Substitutions in a nanobody designed against a GIY-YIG nuclease family protein

The target is a GIY-YIG nuclease family protein from Idiomarina sp. 29L, possibly a single domain of it.

Target sequence: MSWFVYILKCSDNTYYTGVTKDLKRRVEEHNGDDKKAAKYTKSRRPVCLFWSEPHESRSSACQREAAIKRMRRTEKVELASGV

The site spans strand residues F4 and L49 to H55, the adjoining loop at E56 and S57, helical residues including L23, Q63, R64 and E78, and the end of the chain at G82 and V83.

Starting nanobody (VHH): QVKLEESGGGLVQAGRSLRLSCAASEHTFSIYAMGWFRQAPGKERESVAVITTNGGYTSYADSVKGRFTISRDNAKKTLYLQMNSLKPEDTAVYYCAAWSSRLGEWASWGQGTQVTVSS

Structure prediction before any mutation:
């Protein structure tokens, strides 16, 4: 239990999906570390945690990440609201 | 904040099975990823199993893979842990927890249920 899938909401109201072992650190990196932030989020700061999900393994988290990246915007919103 | 209550713990012989339940008090149970944790005396609490909101993804600690199964029934607002082939090393207080997707943390915890496995 040390892997997280996450969705960030960017300042332009788009979404970014990733996997990390440390949610707080990674969100801080996206917002404030020009070398460690993704290019996508760096140009769309500030970003905030929109949704996350814990996983016991990297493999499970990566499979979930891939599935979420294929979702439409409305599906991502529904995921976060549980409808 | 969802309220959680575990049940189903007890004393069992090694090799036997138990099924734990975790009842949720709120209609919003379906929005939470859920987990089972355990804490043995003198040890840190450890994750046992995690299940997604729709039940499509489950994951397990290596020590319980193949023996334990996490499941959920959103209509009944109940989380389950089926524990087969129990070992004395599984002796612990078992807790259910709900994940806050927005906060990125396990935000609600049950009070725990004792499982004791005798040799």
């Amino acid at each position: 239990m040390s892997w997280f899938v996450y969705i960030l909401k960017c300042s332009d109201n788009t979404y970014y999906t990733g996997v990390t072992k440390d949610l707080k650190r990674r969100v801080e990196e996206h917002n404030g570390d020009d070398k460690k932030a993704a290019k996508y989020t760096k140009s769309r700061r500030p970003v905030c945690l929109f949704w996350s999900e814990p996983h016991e393994s990297r493999s499970s988290a990566c499979q979930r990440e891939a599935a979420i990246k294929r979702m439409r915007r409305t599906e991502k919103v529904e995921l976060a609201s549980g409808v | 904040q969802v309220k959680l209550e575990e049940s189903g713990g007890g004393l069992v012989q090694a090799g036997r099975s138990l099924r734990l339940s975790c009842a949720a008090s709120e209609h919003t149970f379906s929005i939470y990823a859920m987990g089972w944790f355990r804490q043995a005396p003198g040890k840190e609490r450890e994750s046992v199993a995690v299940i997604t909101t729709n039940g499509g993804y489950t994951s397990y600690a290596d020590s319980v893979k193949g023996r334990f199964t996490i499941s959920r029934d959103n209509a009944k607002k109940t989380l389950y842990l089926q524990m087969n082939s129990l070992k004395p090393e599984d002796t612990a207080v078992y807790y259910c927890a709900a994940w806050s997707s927005r906060l990125g943390e396990w935000a609600s915890w049950g009070q725990g249920t004792q499982v004791t496995v005798s040799s």

Numbering is sequential along each chain, not an antibody scheme. All structures and binding effects here come from calculation, not experiment. Each candidate is built from and compared with the baseline, the best design so far. Substitutions are always in the binder.

Candidate 1. A33H replaces a CDR1 alanine that grazes target E53 and P54. The result is a far poorer predicted binder, with no reliable placement on the target. An imidazole ring probably needs more room than this position offers.

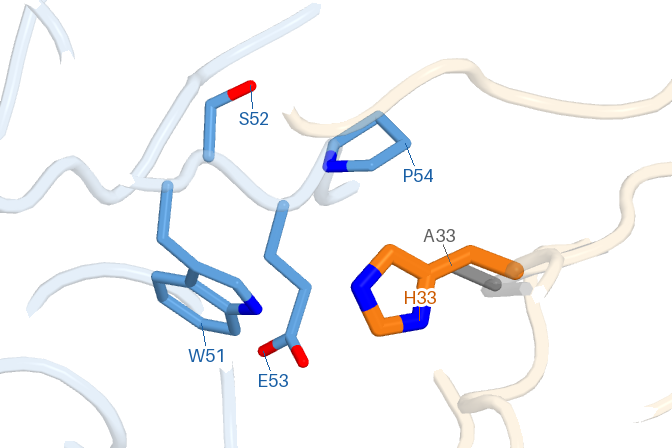
Close-up of A33H near target E53 and P54, with the old side chain gray, the new one orange and target residues blue. Each close-up shows one of several predicted models, with close polar atoms joined by dashes; the description keeps to bonds found in a majority of the models.

Candidate 2. W99K+G104E alters CDR3. W99 packs against target F4, L23 and S52 to P54 and hydrogen-bonds to target S52, while G104 skims target L23, L49 and S52. By the model, binding is far less likely, and no dependable pose emerges. Losing the indole and bringing charges to a largely nonpolar patch could both contribute.

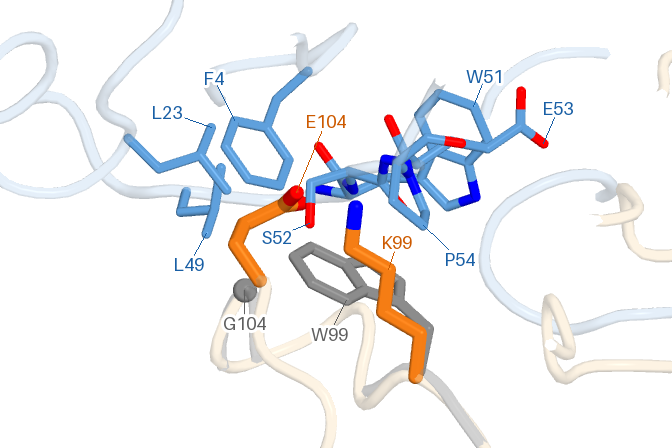
W99K+G104E laid onto the baseline pose, with target F4, L23, L49 and W51 to P54.

Candidate 3. S59R+L103R changes a CDR2 serine that packs against target E56 and hydrogen-bonds to its backbone, and a CDR3 leucine that brushes target L49. This candidate is a much poorer predicted binder and cannot be placed with confidence. Arginine might complement E56 in charge, but may be too long to replace the serine's close backbone contact; L103R could equally be responsible.

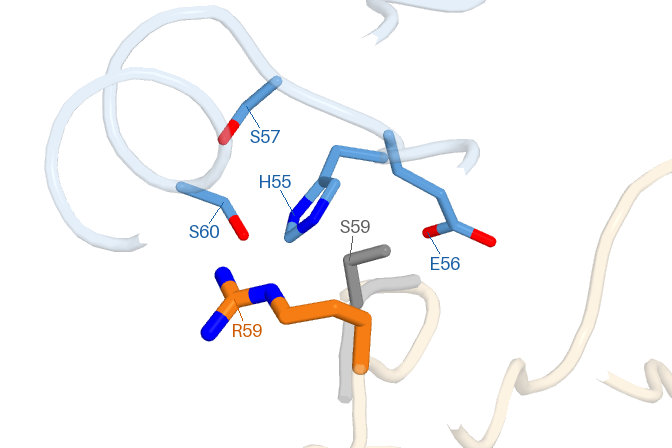
S59R beside target H55, E56, S57 and S60.

Candidate 4. I31Y+G104H replaces a CDR1 isoleucine resting on target G82 and the glycine near target L49 and S52. The pair is more likely to bind, by the model, and enters the baseline. Y31 reaches target G82 and V83, while H104 packs against target L49, W51 and S52 and hydrogen-bonds to that serine. Binder A33 settles on target P54, although binder S101 loses its backbone hydrogen bonds to target S52. The rings plausibly cover surface that was left open, but their contributions cannot be separated.

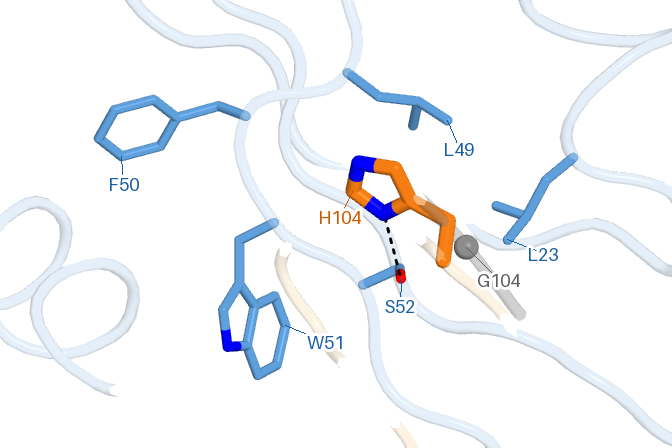
G104H beside target L23 and L49 to S52.

Candidate 5. Y31T+H104N exchanges those rings, on target G82 and V83 and on target L49, W51 and S52, for smaller polar groups. Predicted binding is far poorer. T31 retains only target G82; N104 keeps the hydrogen bond and packs against target L23 and L49, but loses W51. The hydrogen bond alone appears insufficient without the ring packing at one or both positions.

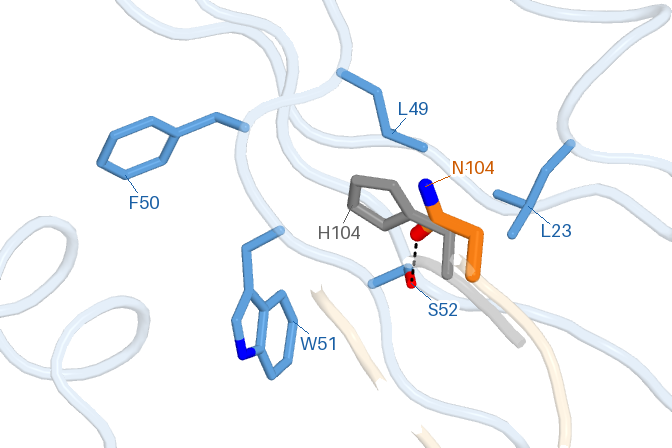
H104N beside target L23 and L49 to S52.

Candidate 6. M34L+T52S changes a CDR1 methionine with no stable target contact and a CDR2 threonine lying against target E53. This is a far better predicted binder and becomes the baseline. L34 remains off the interface, and binder S52 only grazes target E53 and R64. However, binder T53 now hydrogen-bonds to target R64, and Y31 hydrogen-bonds to target E78 and packs against S81. Binder Y57 leaves target H55, and H104 stops packing on target S52. Removing a methyl group or repacking beneath CDR1 may let the loops seat differently.

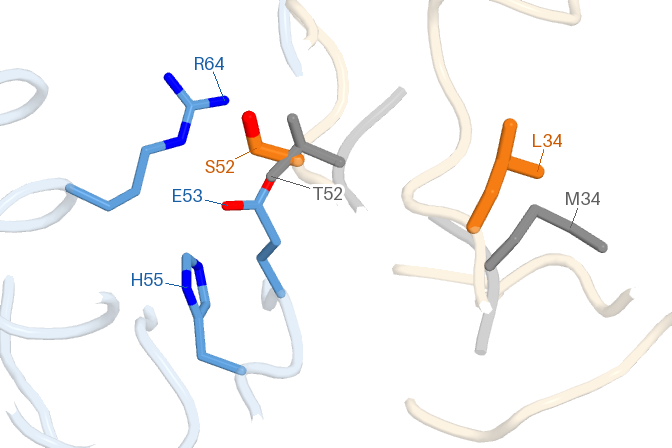
M34L+T52S, with target E53, H55 and R64.

Candidate 7. W99I removes the tryptophan that covers target F4, L23, S52 and P54 and hydrogen-bonds to that serine. The model makes binding far less likely and finds no convincing pose. Hydrophobicity alone seems inadequate, since isoleucine lacks both the broad ring and its NH donor.

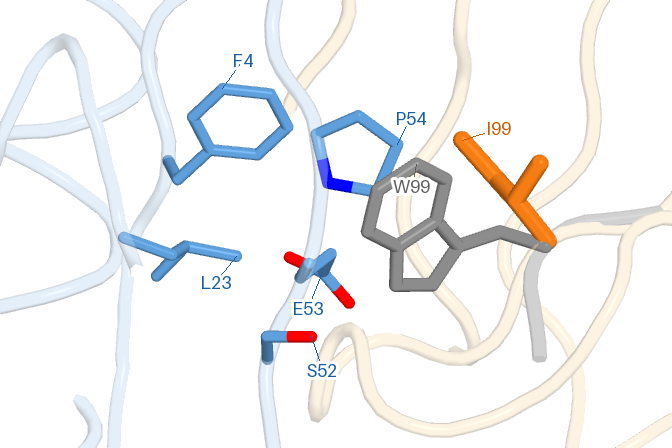
W99I laid onto the baseline pose, with target F4, L23 and S52 to P54.

Candidate 8. N54Q+S101D lengthens a CDR2 asparagine at the edge of target R64 and charges a CDR3 serine lying on target W51. It is a much poorer predicted binder, without a reliable pose. A carboxylate against tryptophan may be costly to desolvate, though N54Q is not excluded as a cause.

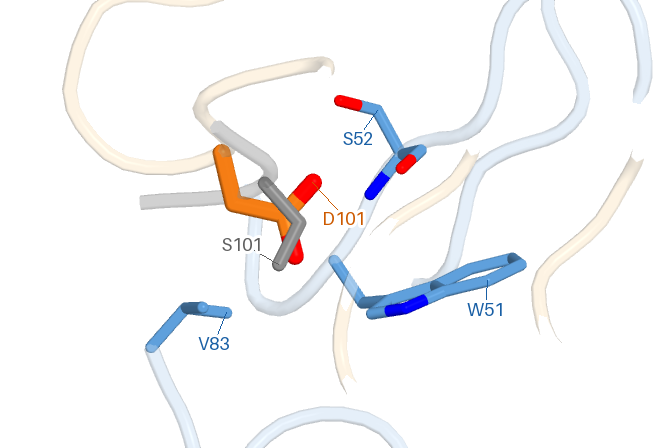
S101D laid onto the baseline pose, with target W51, S52 and V83.

Candidate 9. S52L+H104G enlarges the serine near target E53 and R64 and removes the histidine that contacts target L49, W51 and S52. By the model, this candidate is far less likely to bind. The pose shifts as L52 meets target E53 and H55, and G104 makes only glancing contact. Binder S101 regains its backbone bonds to target S52, but the hydrogen bonds from binder S47 to target E56 and binder T53 to target R64 disappear. Crowding by leucine and loss of the ring may both matter.

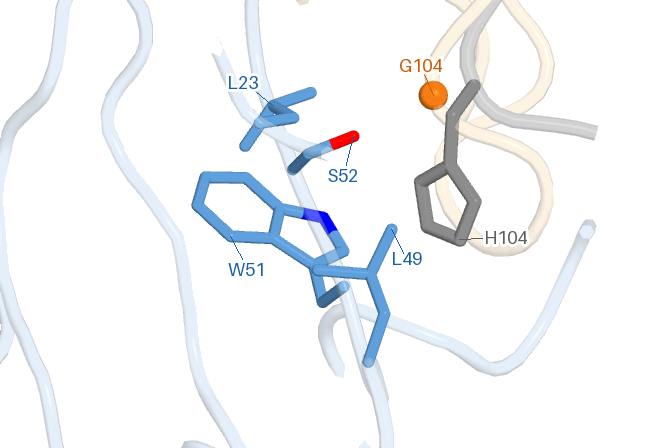
H104G beside target L23, L49, W51 and S52.

Candidate 10. S52T+H104G restores the starting residues at the same positions, near target E53 and W51 respectively. Again, predicted binding is far poorer. T52 packs against target E53, G104 offers little contact, and the S101 backbone bonds return. Those bonds apparently do not compensate; the missing histidine is a plausible cause shared with candidate 9, but is not isolated.

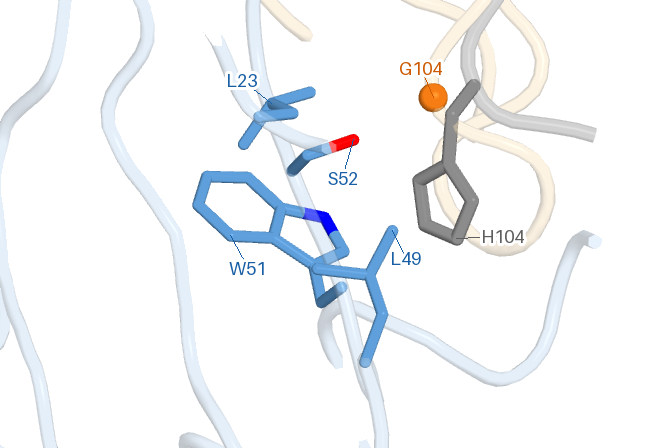
H104G with target L23, L49, W51 and S52.

Candidate 11. S101I+R102D replaces the serine on target W51 and a CDR3 arginine that packs against target V83 and hydrogen-bonds to its backbone. The outcome is a poorer predicted binder. I101 keeps target W51 and adds A80, but D102 makes no lasting contact, and Y31 loses its bond to target E78. The lost polar contacts may outweigh the added packing.

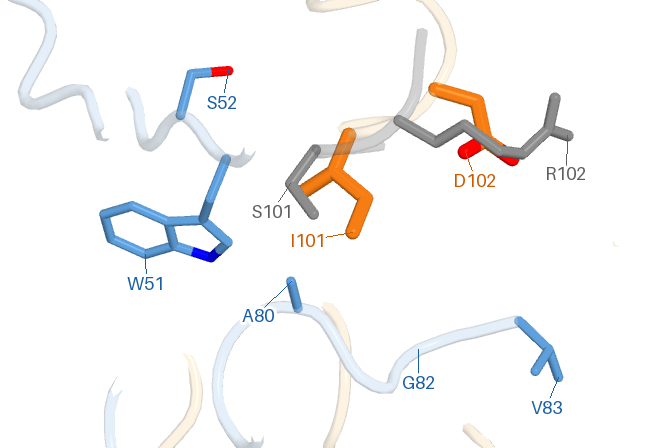
S101I+R102D beside target W51, A80, G82 and V83.

Candidate 12. V50M+W106L changes a CDR2 valine on target P54 and E56 and a CDR3 tryptophan on target P54. Binding becomes far less likely, by the model. M50 lies against target E53 and H55 instead, L106 loses contact, and the hydrogen bonds to target E78 and R64 go. Both positions abandon P54, suggesting that enclosing this proline helps align the interface.

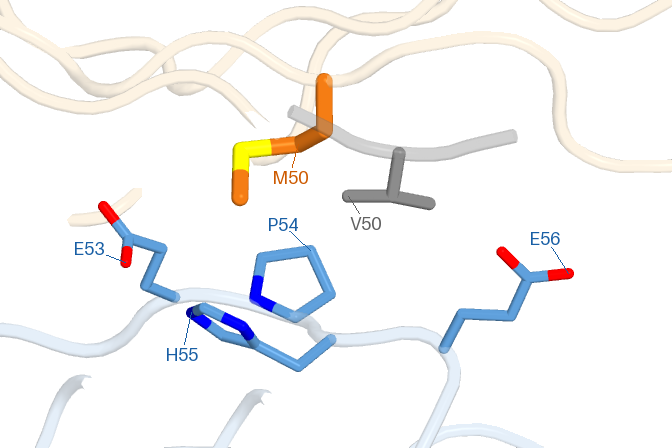
V50M beside target E53 to E56.

Candidate 13. S101A removes the hydroxyl from the serine on target W51. Predicted binding is essentially unchanged, and the baseline keeps serine. A101 also packs against target W51, so the hydroxyl appears dispensable.

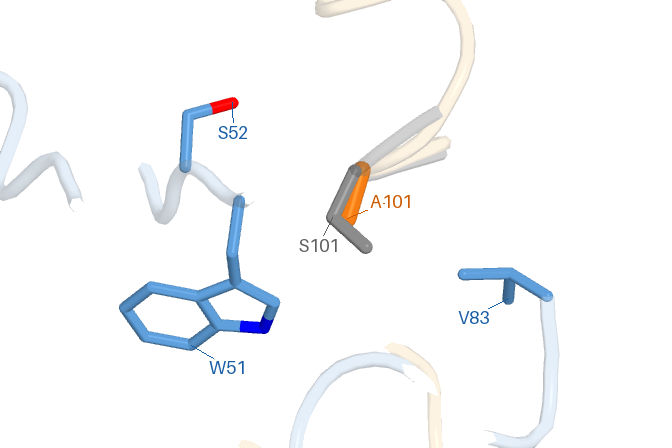
S101A beside target W51, S52 and V83.

Candidate 14. A107D charges a CDR3 position with no stable target contact. It gives a better predicted binder and is carried forward. D107 also stays clear of the target, so the contacts do not explain the gain.

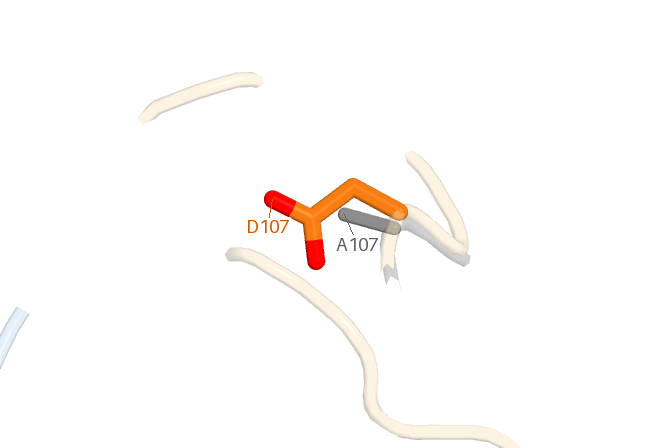
A107D, with no target residue close enough to draw.

Candidate 15. Y31L+S59V replaces the tyrosine on target E78, S81 and G82 and the serine on target E56. By the model, it is much less likely to bind, and its placement is uncertain. Both substitutions remove hydroxyls from hydrogen-bonding positions, and either loss could be responsible.

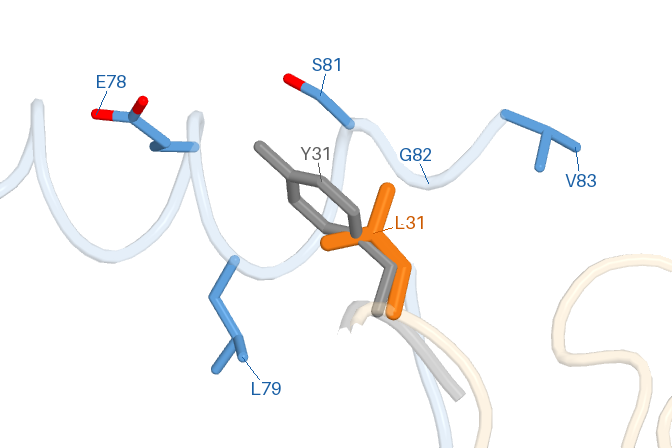
Y31L beside target E78 to V83.

Candidate 16. V50W enlarges the valine on target P54 and E56. This is a far poorer predicted binder, with no dependable pose. The indole probably overfills a space suited to a compact side chain, consistent with the displaced methionine in candidate 12.

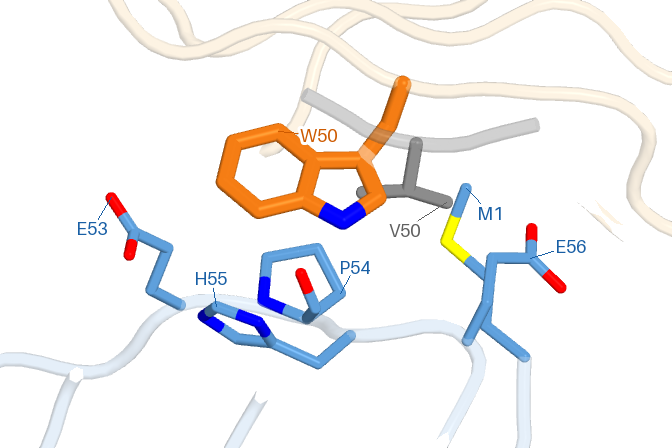
V50W beside target M1 and E53 to E56.

Candidate 17. Y32L+R102S changes a CDR1 tyrosine packed against target V83 and the arginine that now only brushes it. The model rates binding as less likely. Neither replacement holds a target contact, which suggests that covering V83 is useful.

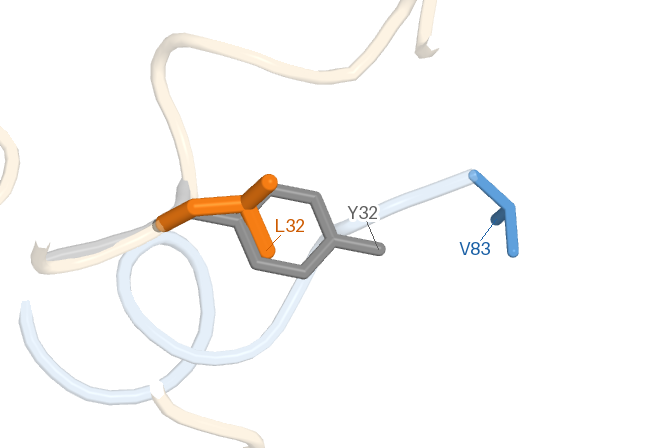
Y32L beside target V83.

The best design overall is candidate 14, carrying I31Y+M34L+T52S+G104H+A107D. It is a far better predicted binder than the start, and its interface is modelled with confidence.

Final sequence: QVKLEESGGGLVQAGRSLRLSCAASEHTFSYYALGWFRQAPGKERESVAVISTNGGYTSYADSVKGRFTISRDNAKKTLYLQMNSLKPEDTAVYYCAAWSSRLHEWDSWGQGTQVTVSS

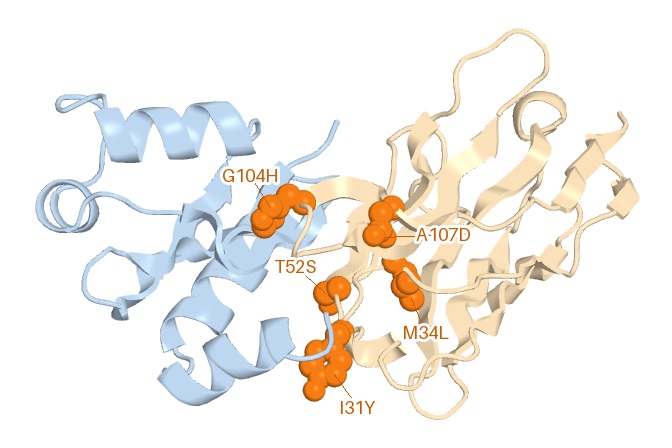
The final complex, with the target pale blue, the binder pale orange and side chains that differ from the start as orange spheres.

The predictions favor a binder that covers the target's L49 to P54 strand with rings that also hydrogen-bond. Binder W99 spans target F4, L23 and P54 and bonds to target S52, while H104 covers target L49 and W51 and bonds to the same serine. Compact V50 and A33, together with W106, enclose target P54, and either serine or alanine suits binder position 101 against target W51.

Around this center, the favored design has polar anchors: binder S47 and S59 to target E56, T53 to target E53 and R64, and Y31 to target E78. Binder Y57 lies on target Q63 and R64, and Y31 and Y32 cover the end of the target chain. Serine at binder position 52 with leucine at 34 is favored as a pair, as is aspartate at 107 on its own, though none makes substantial contact.

The clearest things to avoid, by these predictions, are bulk at binder positions 33 and 50 and loss of W99. Evidence from paired substitutions also argues, less directly, against removing the rings at 31, 32, 104 and 106, replacing S59 or R102, or placing a negative charge against target W51.